The target is a DUF2470 domain-containing protein from Agrococcus.

Target sequence: MTFRYTDDVIEAVVHHMNGDHGDDQLAIVREHARPDAASATLVTLGADGLGFDVEVPEGPELVTERVTVAWPMPIAERADIRRAVVALMPRENTD

Starting nanobody (VHH) sequence: AVQLQASGGGFVQPGGSLRLSCAASGFTGLFESMGWFRQAPGKEREFVSAIESFDGTKYYADSVKGRFTISRDNSKNTVYLQMNSLRAEDTATYYCAAMKRLREDVLSPSSYEYWGQGTQVTVSS

A model of the two together, with the target as the first chain:
């Protein structure tokens, strides 16, 4: 079954995560992609996972890279996105 | 400290309506979910309705779908439950709850960190 990522779903999740979960997003990126990330901003999401713009060190400078964190589970319904985000969080941060 | 104050309960005849309010104080951020649970004497606490901030989804127990409507004010720290077509089996203490941490299960009481003291709803002829 293929869940459809509509614009309204993407916008709602991006707005909420960037507004209220900046620290959680950085933790997700550090755990699953770039341990050296200085910041993470959610830009989009889709079948491939969560798409972040991430600042990483390159010598004395910070540069922005696009990083995708893959879904840790199938996404079959809207509520699966929240479950997947919770599953991506480091275990110390989830309870 | 976070406090939840539920109000709007009362006595009503079957088929009547009530509107519950729950206002949060002591917190200036955004709750991941606010909702309502109820407990009748001798029964376990059961889910009634919730609205989550993750993507705005509203949830209703099957027993109240079509009769109850959850809503939220612009501040998102006050939630309302409009209860129409009330029945005797809706008689219970109604508890407001708030979830601060992002959790997997919006329907479970264990996902909610903050609870009000409740407001009594009694439906009887």
């Amino acid at each position: 079954m293929t869940f459809r990522y509509t614009d309204d779903v993407i916008e709602a999740v991006v707005h909420h995560m960037n507004g209220d979960h900046g620290d959680d997003q950085l933790a997700i990126v550090r755990e699953h992609a770039r341990p050296d990330a200085a910041s993470a901003t959610l830009v989009t999401l889709g079948a491939d996972g969560l798409g972040f713009d991430v600042e990483v060190p390159e010598g004395p400078e910070l540069v922005t890279e696009r990083v995708t964190v893959a879904w840790p589970m199938p996404i079959a319904e809207r509520a699966d996105i929240r479950r997947a985000v919770v599953a991506l969080m480091p275990r110390e941060n989830t309870d | 400290a976070v406090q939840l104050q539920a109000s709007g309960g009362g006595f009503v005849q079957p088929g009547g309506s009530l509107r519950l309010s729950c206002a949060a104080s002591g917190f200036t951020g955004l709750f991941e979910s606010m909702g309502w649970f109820r407990q009748a004497p001798g029964k376990e606490r059961e889910f009634v309705s919730a609205i989550e901030s993750f993507d705005g989804t509203k949830y209703y127990a099957d027993s109240v779908k079509g009769r109850f409507t959850i809503s939220r004010d612009n501040s998102k720290n006050t939630v309302y439950l409009q209860m129409n077509s009330l029945r005797a089996e809706d008689t219970a203490t109604y508890y407001c709850a708030a979830m601060k941490r992002l959790r997997e299960d919006v329907l479970s009481p264990s996902s909610y960190e903050y609870w009000g003291q409740g407001t009594q709803v009694t439906v009887s002829s």

All structures and binding outcomes described here are computed predictions, not measurements.

## Step 1: Ser53 and Asp55

Replacing Ser53 with His and Asp55 with Ala in the binder's CDR2 gives a variant that ranks lower than the starting design, which stays the template for further replacements. In the template, Ser53 makes a backbone hydrogen bond with the target's His16, while Asp55 engages the target's Arg78 through packing, a salt bridge and a backbone hydrogen bond. The variant has no reliably modelled pose. Alanine cannot form the salt bridge and histidine may crowd its neighbours, but the two effects cannot be separated.

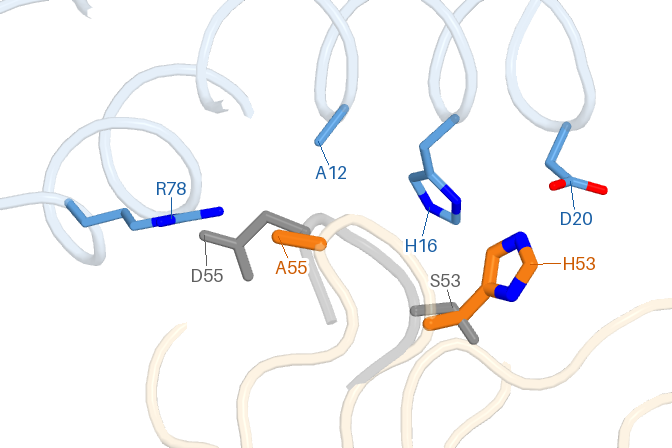
Asp55 to Ala and Ser53 to His, laid onto the template's pose near target His16, Asp20 and Arg78, with old side chains in gray, new ones in orange and target residues in blue. Dashes in these pictures mark polar contacts in a single prediction; the discussion ignores those that don't recur across predictions.

## Step 2: Phe54

Phe54 to Ile, in CDR2, is predicted to bind far worse, and the template is kept. The phenylalanine ring lies against the target's Val13, His16, Met17, Ile81, Arg82 and Val85, a largely hydrophobic patch formed by helices. With isoleucine, the binder cannot be placed with confidence. In this background, a smaller, branched side chain may cover too little of the patch.

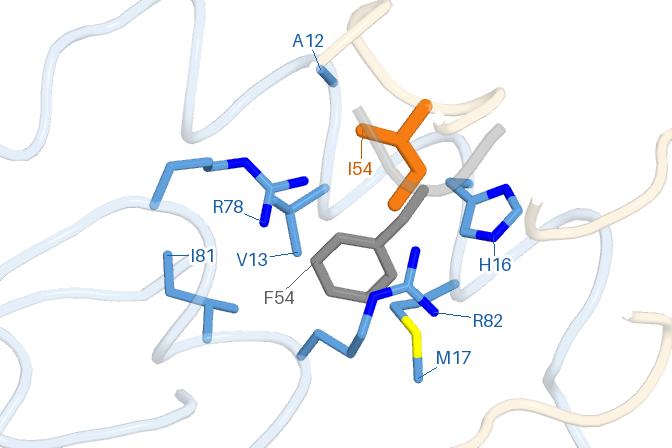
Phe54 to Ile, with target residues including Val13, His16, Met17, Ile81 and Arg82.

## Step 3: Glu52

Glu52 to Val, also in CDR2, outperforms the template in silico and is carried forward. Glu52 rests against the target's Arg82 and forms a salt bridge with it, whereas valine only grazes that residue. The contacts alone do not explain the gain. One possibility is that partly burying the glutamate costs more in lost hydration than the salt bridge returns.

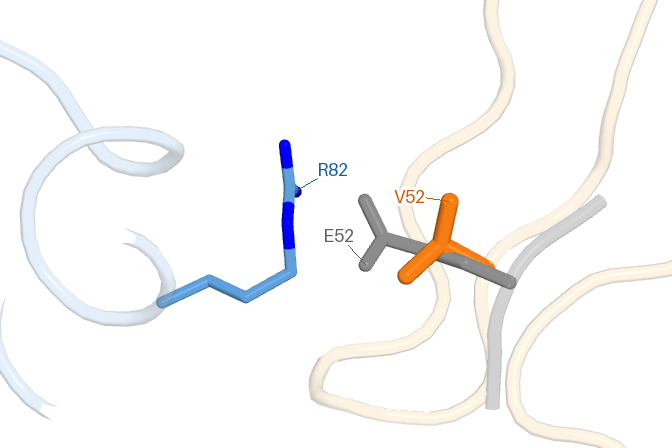
Glu52 to Val, beside target Arg82.

## Step 4: Ser53 and Arg101

Together, Ser53 to Gly in CDR2 and Arg101 to Tyr in CDR3 rank far lower than the Val52 template, and neither is kept. Ser53 has a backbone hydrogen bond with the target's His16, while Arg101 has no lasting contact with the target. No dependable pose emerges for the variant. Glycine may loosen CDR2, or tyrosine may alter the shape of CDR3.

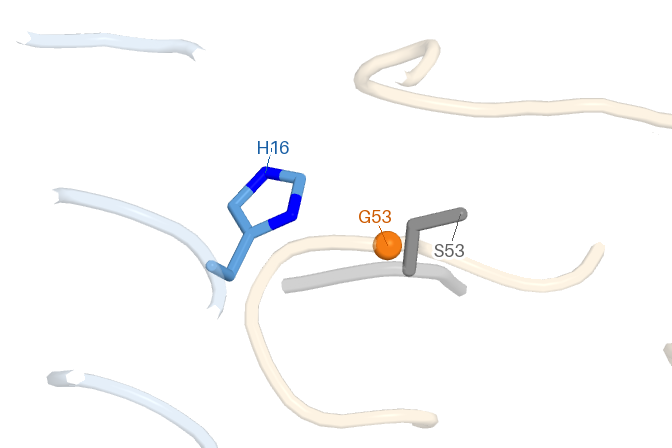
Ser53 to Gly, beside target His16.

## Step 5: Arg101 and Arg103

Arg101 to His and Arg103 to Trp, both in CDR3, are predicted to weaken binding greatly, so the template stands. Of the two arginines, only Arg103 contacts the target steadily, through a backbone hydrogen bond with Arg82. The variant's placement is uncertain. A backbone bond depends on the loop's conformation, which two new rings and the loss of positive charge could disturb.

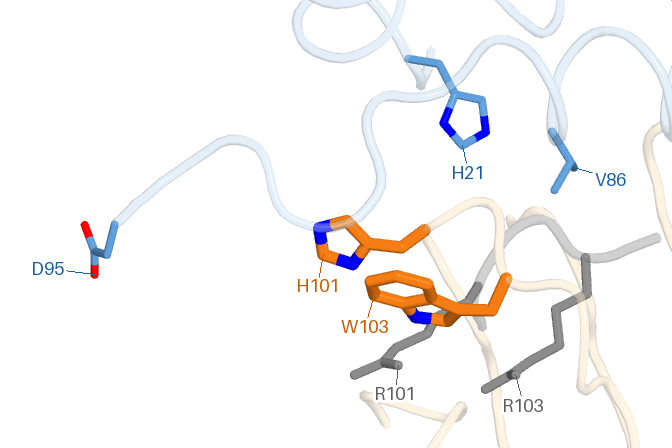
Arg103 to Trp and Arg101 to His, with target His21, Val86 and Asp95.

## Step 6: Phe54 and Glu104

With Phe54 to Leu in CDR2 and Glu104 to Pro in CDR3, the design ranks about level with the template and does not displace it. Leucine still touches the target's Val13, His16, Met17 and Arg82 and adds a backbone hydrogen bond with Arg78, but no longer reaches Ile81 or Val85. Proline keeps the glutamate's backbone bond with the target's Arg82 and its packing against Val86, while losing Arg83.

Nearby, the binder's Asp55 moves its salt bridge from target Arg78 to Arg82, and the binder's Ser53 loses its bond with target His16. The gains and losses may roughly cancel.

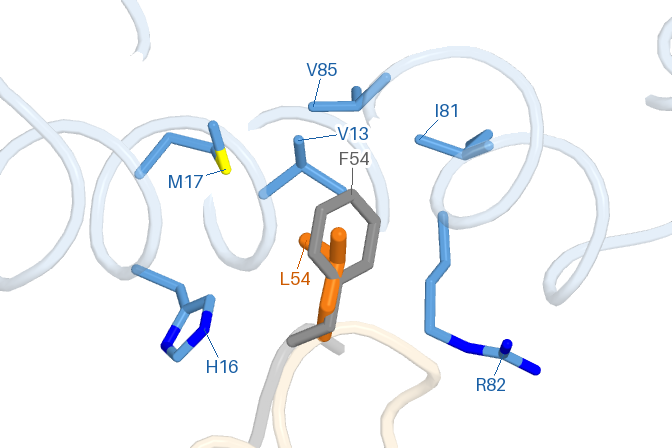
Phe54 to Leu, among target Val13, His16, Met17, Ile81, Arg82 and Val85.

## Step 7: Asp55

On its own, Asp55 to Ser underperforms by a wide margin in silico and is dropped. The template's aspartate lies against the target's Arg78 and pairs with its charge, while the serine variant yields no trustworthy pose. Serine is small and polar but neutral, which suggests that negative charge matters where CDR2 faces the target's arginines.

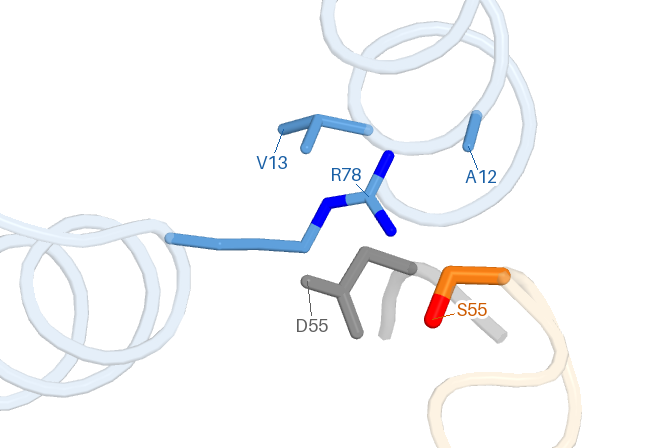
Asp55 to Ser, laid onto the template's pose, with target Ala12, Val13 and Arg78.

## Step 8: Phe54

Phe54 to Tyr ranks far lower, leaving the template unchanged. Phenylalanine fits the target's patch around Val13, Met17, Ile81 and Val85, but the tyrosine variant has no well-defined position on the target. The only chemical difference is a hydroxyl group, which probably lacks either room or a hydrogen-bond partner among these nonpolar side chains.

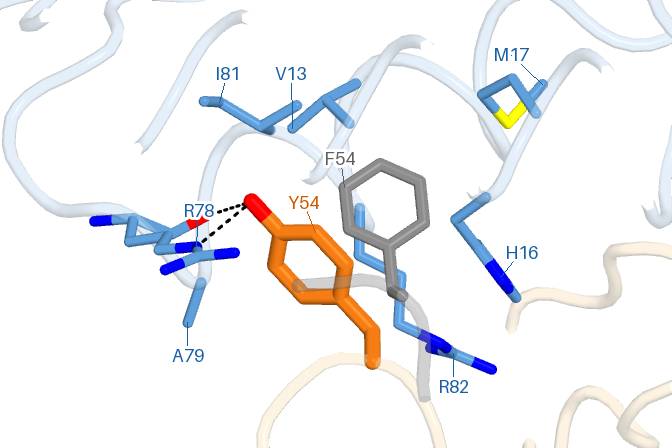
Phe54 to Tyr, with target residues including Val13, Met17, Arg78, Ile81 and Arg82.

## Step 9: Glu32 and Leu102

Predicted binding is much weaker with Glu32 to Leu in CDR1 and Leu102 to Glu in CDR3, and both are discarded. In the template, Glu32 hydrogen-bonds to the target's His16 and His21, and Leu102 sits against the target's His21, Arg82 and Val86. The variant cannot be positioned reliably. One replacement removes a hydrogen-bonding side chain and the other puts a charge at a packing position, so either could be responsible.

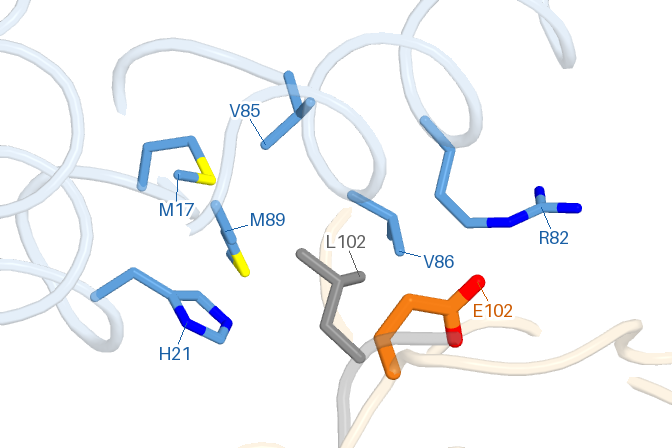
Leu102 to Glu, laid onto the template's pose, with target Met17, His21, Arg82, Val85, Val86 and Met89.

## Step 10: Leu30 and Glu104

The pairing of Leu30 to Ser in CDR1 with Glu104 to Asp in CDR3 underperforms in silico and is not adopted. Leu30 packs against the target's Asp20, which serine scarcely reaches. Asp104 retains the backbone hydrogen bond with the target's Arg82 but gives up the packing against Arg83 and Val86, plausibly because it is one carbon shorter than glutamate. The bond between binder Ser53 and target His16 also disappears. Reduced contact at either replaced position could account for the result.

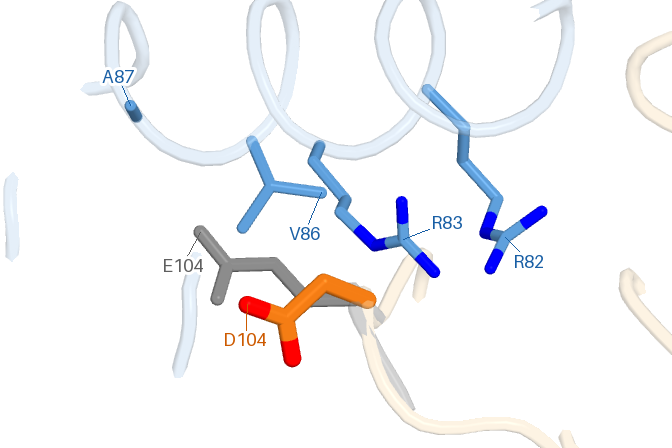
Glu104 to Asp, with target Arg82, Arg83, Val86 and Ala87.

## Step 11: Phe54

A variant carrying Phe54 to Thr is predicted to bind far worse, and the template holds. No convincing pose takes the place of the ring's contacts with the target's hydrophobic patch. Threonine is much smaller and carries a hydroxyl, so it likely offers too little nonpolar surface to target residues such as Val13, Met17 and Ile81.

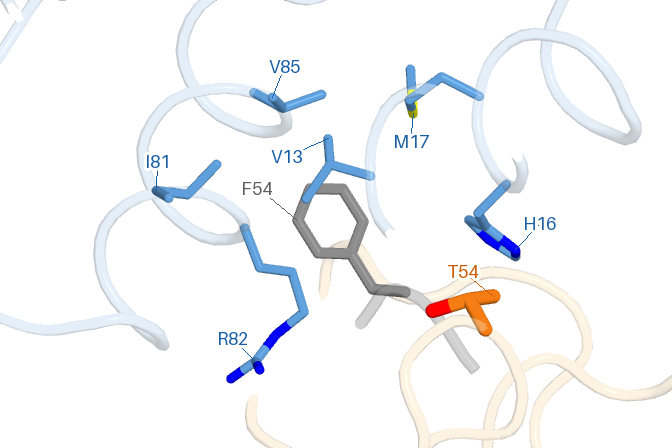
Phe54 to Thr, laid onto the template's pose, with target Val13, His16, Met17, Ile81, Arg82 and Val85.

## Step 12: Leu30 and Phe54

Leu30 to Asn combined with Phe54 to Ile ranks higher and becomes the template. Asn30 hydrogen-bonds to the target's Asp20, a polar partner that leucine could only lean against. Ile54 keeps contact with the target's His16, Met17 and Arg82, loses Val13, Ile81 and Val85, and gains a backbone hydrogen bond with Arg78. The binder's Asp55 leaves target Arg78 to pack against Ala79 and Arg82, forming a salt bridge with the latter, and binder Ser53 loses its bond with target His16.

Isoleucine at this position ranks far lower in step 2, where the binder has Leu30 and Glu52. Its effect therefore seems to depend on the surrounding sequence, and neither replacement can take sole credit here.

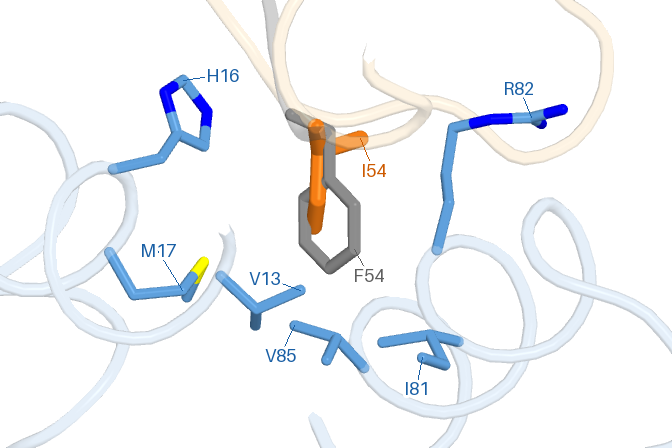
Phe54 to Ile, among target Val13, His16, Met17, Ile81, Arg82 and Val85.

## Step 13: Ile54 and Glu104

Ile54 to Phe and Glu104 to Val are together predicted to weaken binding sharply, so the template keeps Ile54 and Glu104. The ring regains the target's Val13 and Ile81, but the backbone bond with Arg78 is lost. Val104 preserves the glutamate's contacts with the target's Arg82 and Arg83 and adds Val86. Among other shifts, binder Asp55 packs against target Arg78 instead of Ala79 and Arg82, and binder Leu102 loses target Met17.

These mixed changes do not readily explain so large a drop. Removing a negative charge beside the target's arginines may contribute, although neutral proline is tolerated there alongside Leu54 in step 6.

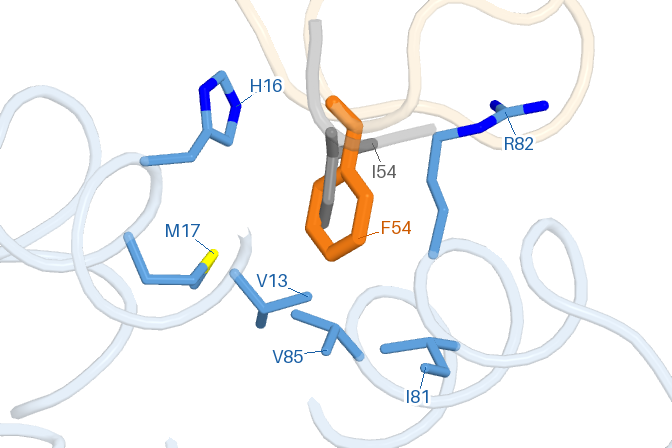
Ile54 to Phe, among target Val13, His16, Met17, Ile81, Arg82 and Val85.

## Step 14: Ile54 and Thr57

With Ile54 to Phe and Thr57 to Leu, both in CDR2, the design outperforms the template in silico and takes its place. Phe54 recovers the target's Val13, Ile81 and Val85 while keeping the backbone bond with Arg78. Thr57 has no steady contact, but Leu57 lies against the target's Arg78, whose side chain has a nonpolar stretch that can suit leucine.

The binder's Leu102 trades target Met17 for Arg82 and Val86. Binder Asn30 loses its hydrogen bond to target Asp20, and binder Glu32 comes close to that like-charged residue. Fuller packing appears to outweigh these costs, though the gain belongs to the pair of replacements.

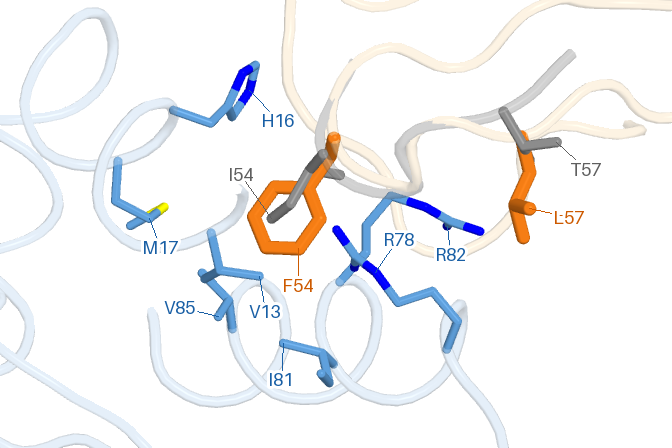
Ile54 to Phe and Thr57 to Leu, with target Val13, His16, Met17, Arg78, Ile81, Arg82 and Val85.

## Step 15: Glu104 and Asp105

Glu104 to Trp and Asp105 to Trp, neighbours in CDR3, rank far lower and are not kept. In the template, Glu104 makes its backbone bond with the target's Arg82 and packs against Arg83 and Val86, while the binder's Asp105 just brushes target Arg82. The variant is modelled in a different pose, with Trp105 against the target's Pro72, Met73 and Pro74, and Trp104 in faint contact with target Pro72. Two bulky rings in place of two acids probably fit the original, arginine-rich site poorly.

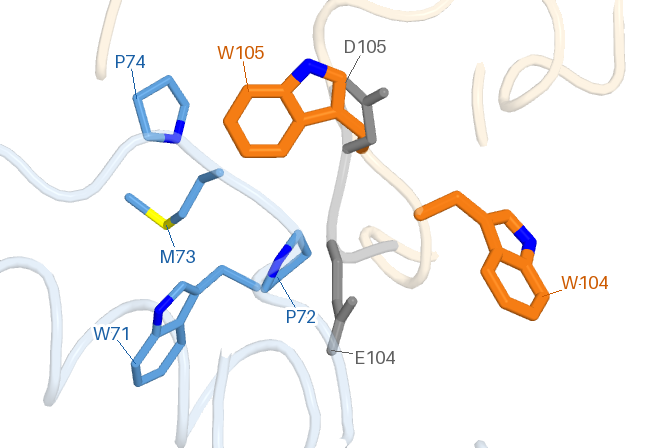
Glu104 to Trp and Asp105 to Trp, with the template laid onto the variant's pose near target Trp71, Pro72, Met73 and Pro74.

## Step 16: Val52 and Leu102

Val52 to Leu in CDR2, made with Leu102 to Phe in CDR3, is predicted to bind worse, and the template remains. Like valine, Leu52 hardly meets the target's Arg82. Phe102 keeps the leucine's contacts with the target's His21, Arg82 and Val86, adding Met17, Val85, Met89 and a backbone bond with Arg82. Binder Asn30 also regains its bond to target Asp20.

However, the binder's Phe54 loses its backbone bond with target Arg78, and binder Asp55 shifts its packing from target Ala79 and Arg82 to Arg78, where it gains a salt bridge. The larger side chains may push CDR2 out of a better arrangement, so that added contacts bring no net benefit.

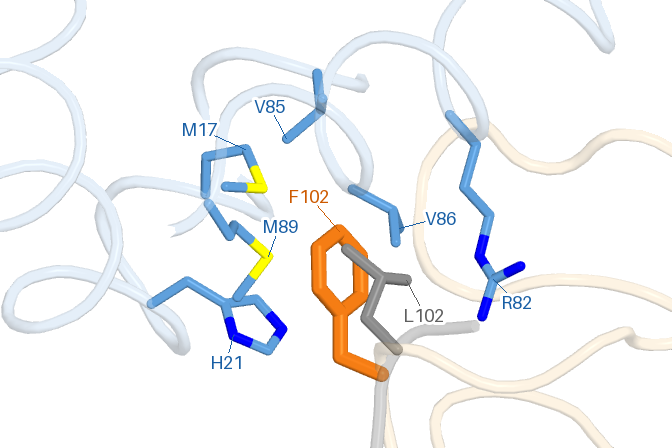
Leu102 to Phe, with target Met17, His21, Arg82, Val85, Val86 and Met89.

## The resulting design

The best design overall is the template from step 14, which ranks far higher than the start. It differs from the start by Leu30 to Asn, Glu52 to Val and Thr57 to Leu.

Final sequence: AVQLQASGGGFVQPGGSLRLSCAASGFTGNFESMGWFRQAPGKEREFVSAIVSFDGLKYYADSVKGRFTISRDNSKNTVYLQMNSLRAEDTATYYCAAMKRLREDVLSPSSYEYWGQGTQVTVSS

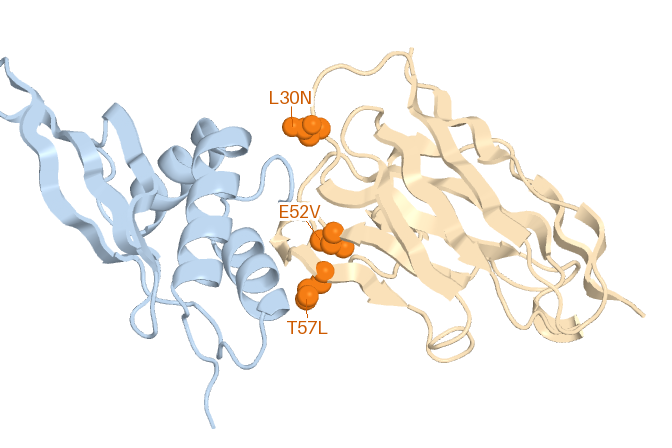
The whole final complex, with the target in pale blue, the binder in pale orange and the side chains that differ from the start as orange spheres.

## What this target wants

The predictions favor a binder that covers the hydrophobic patch on the target's helices and engages the adjoining Arg78 and Arg82. In the binder's CDR2, this means a sizeable nonpolar side chain at 54, with phenylalanine giving the fullest coverage and leucine or isoleucine tolerated in particular combinations. They also favor an acid at 55, valine over glutamate at 52 and, together with Phe54, leucine at 57.

In CDR3, the favored arrangement has leucine at 102, backbone hydrogen bonds from positions 103 and 104 to target Arg82, and Val106 against that same arginine. Glutamate at 104 also reaches target Arg83 and Val86. In CDR1, Glu32 supplies hydrogen bonds to the target's His16 and His21, while the binder's Asn30 is retained without a steady contact.

The clearest things to avoid, judging by single replacements, are tyrosine or threonine at 54 and losing the charge at 55. Paired replacements argue less directly against changing Ser53, Arg101 or Arg103, removing the acid at 32, putting charge or extra bulk at 102, and placing aspartate, valine or tryptophan at 104. More contacts do not always mean stronger predicted binding, so each replacement is best judged in the sequence that will carry it.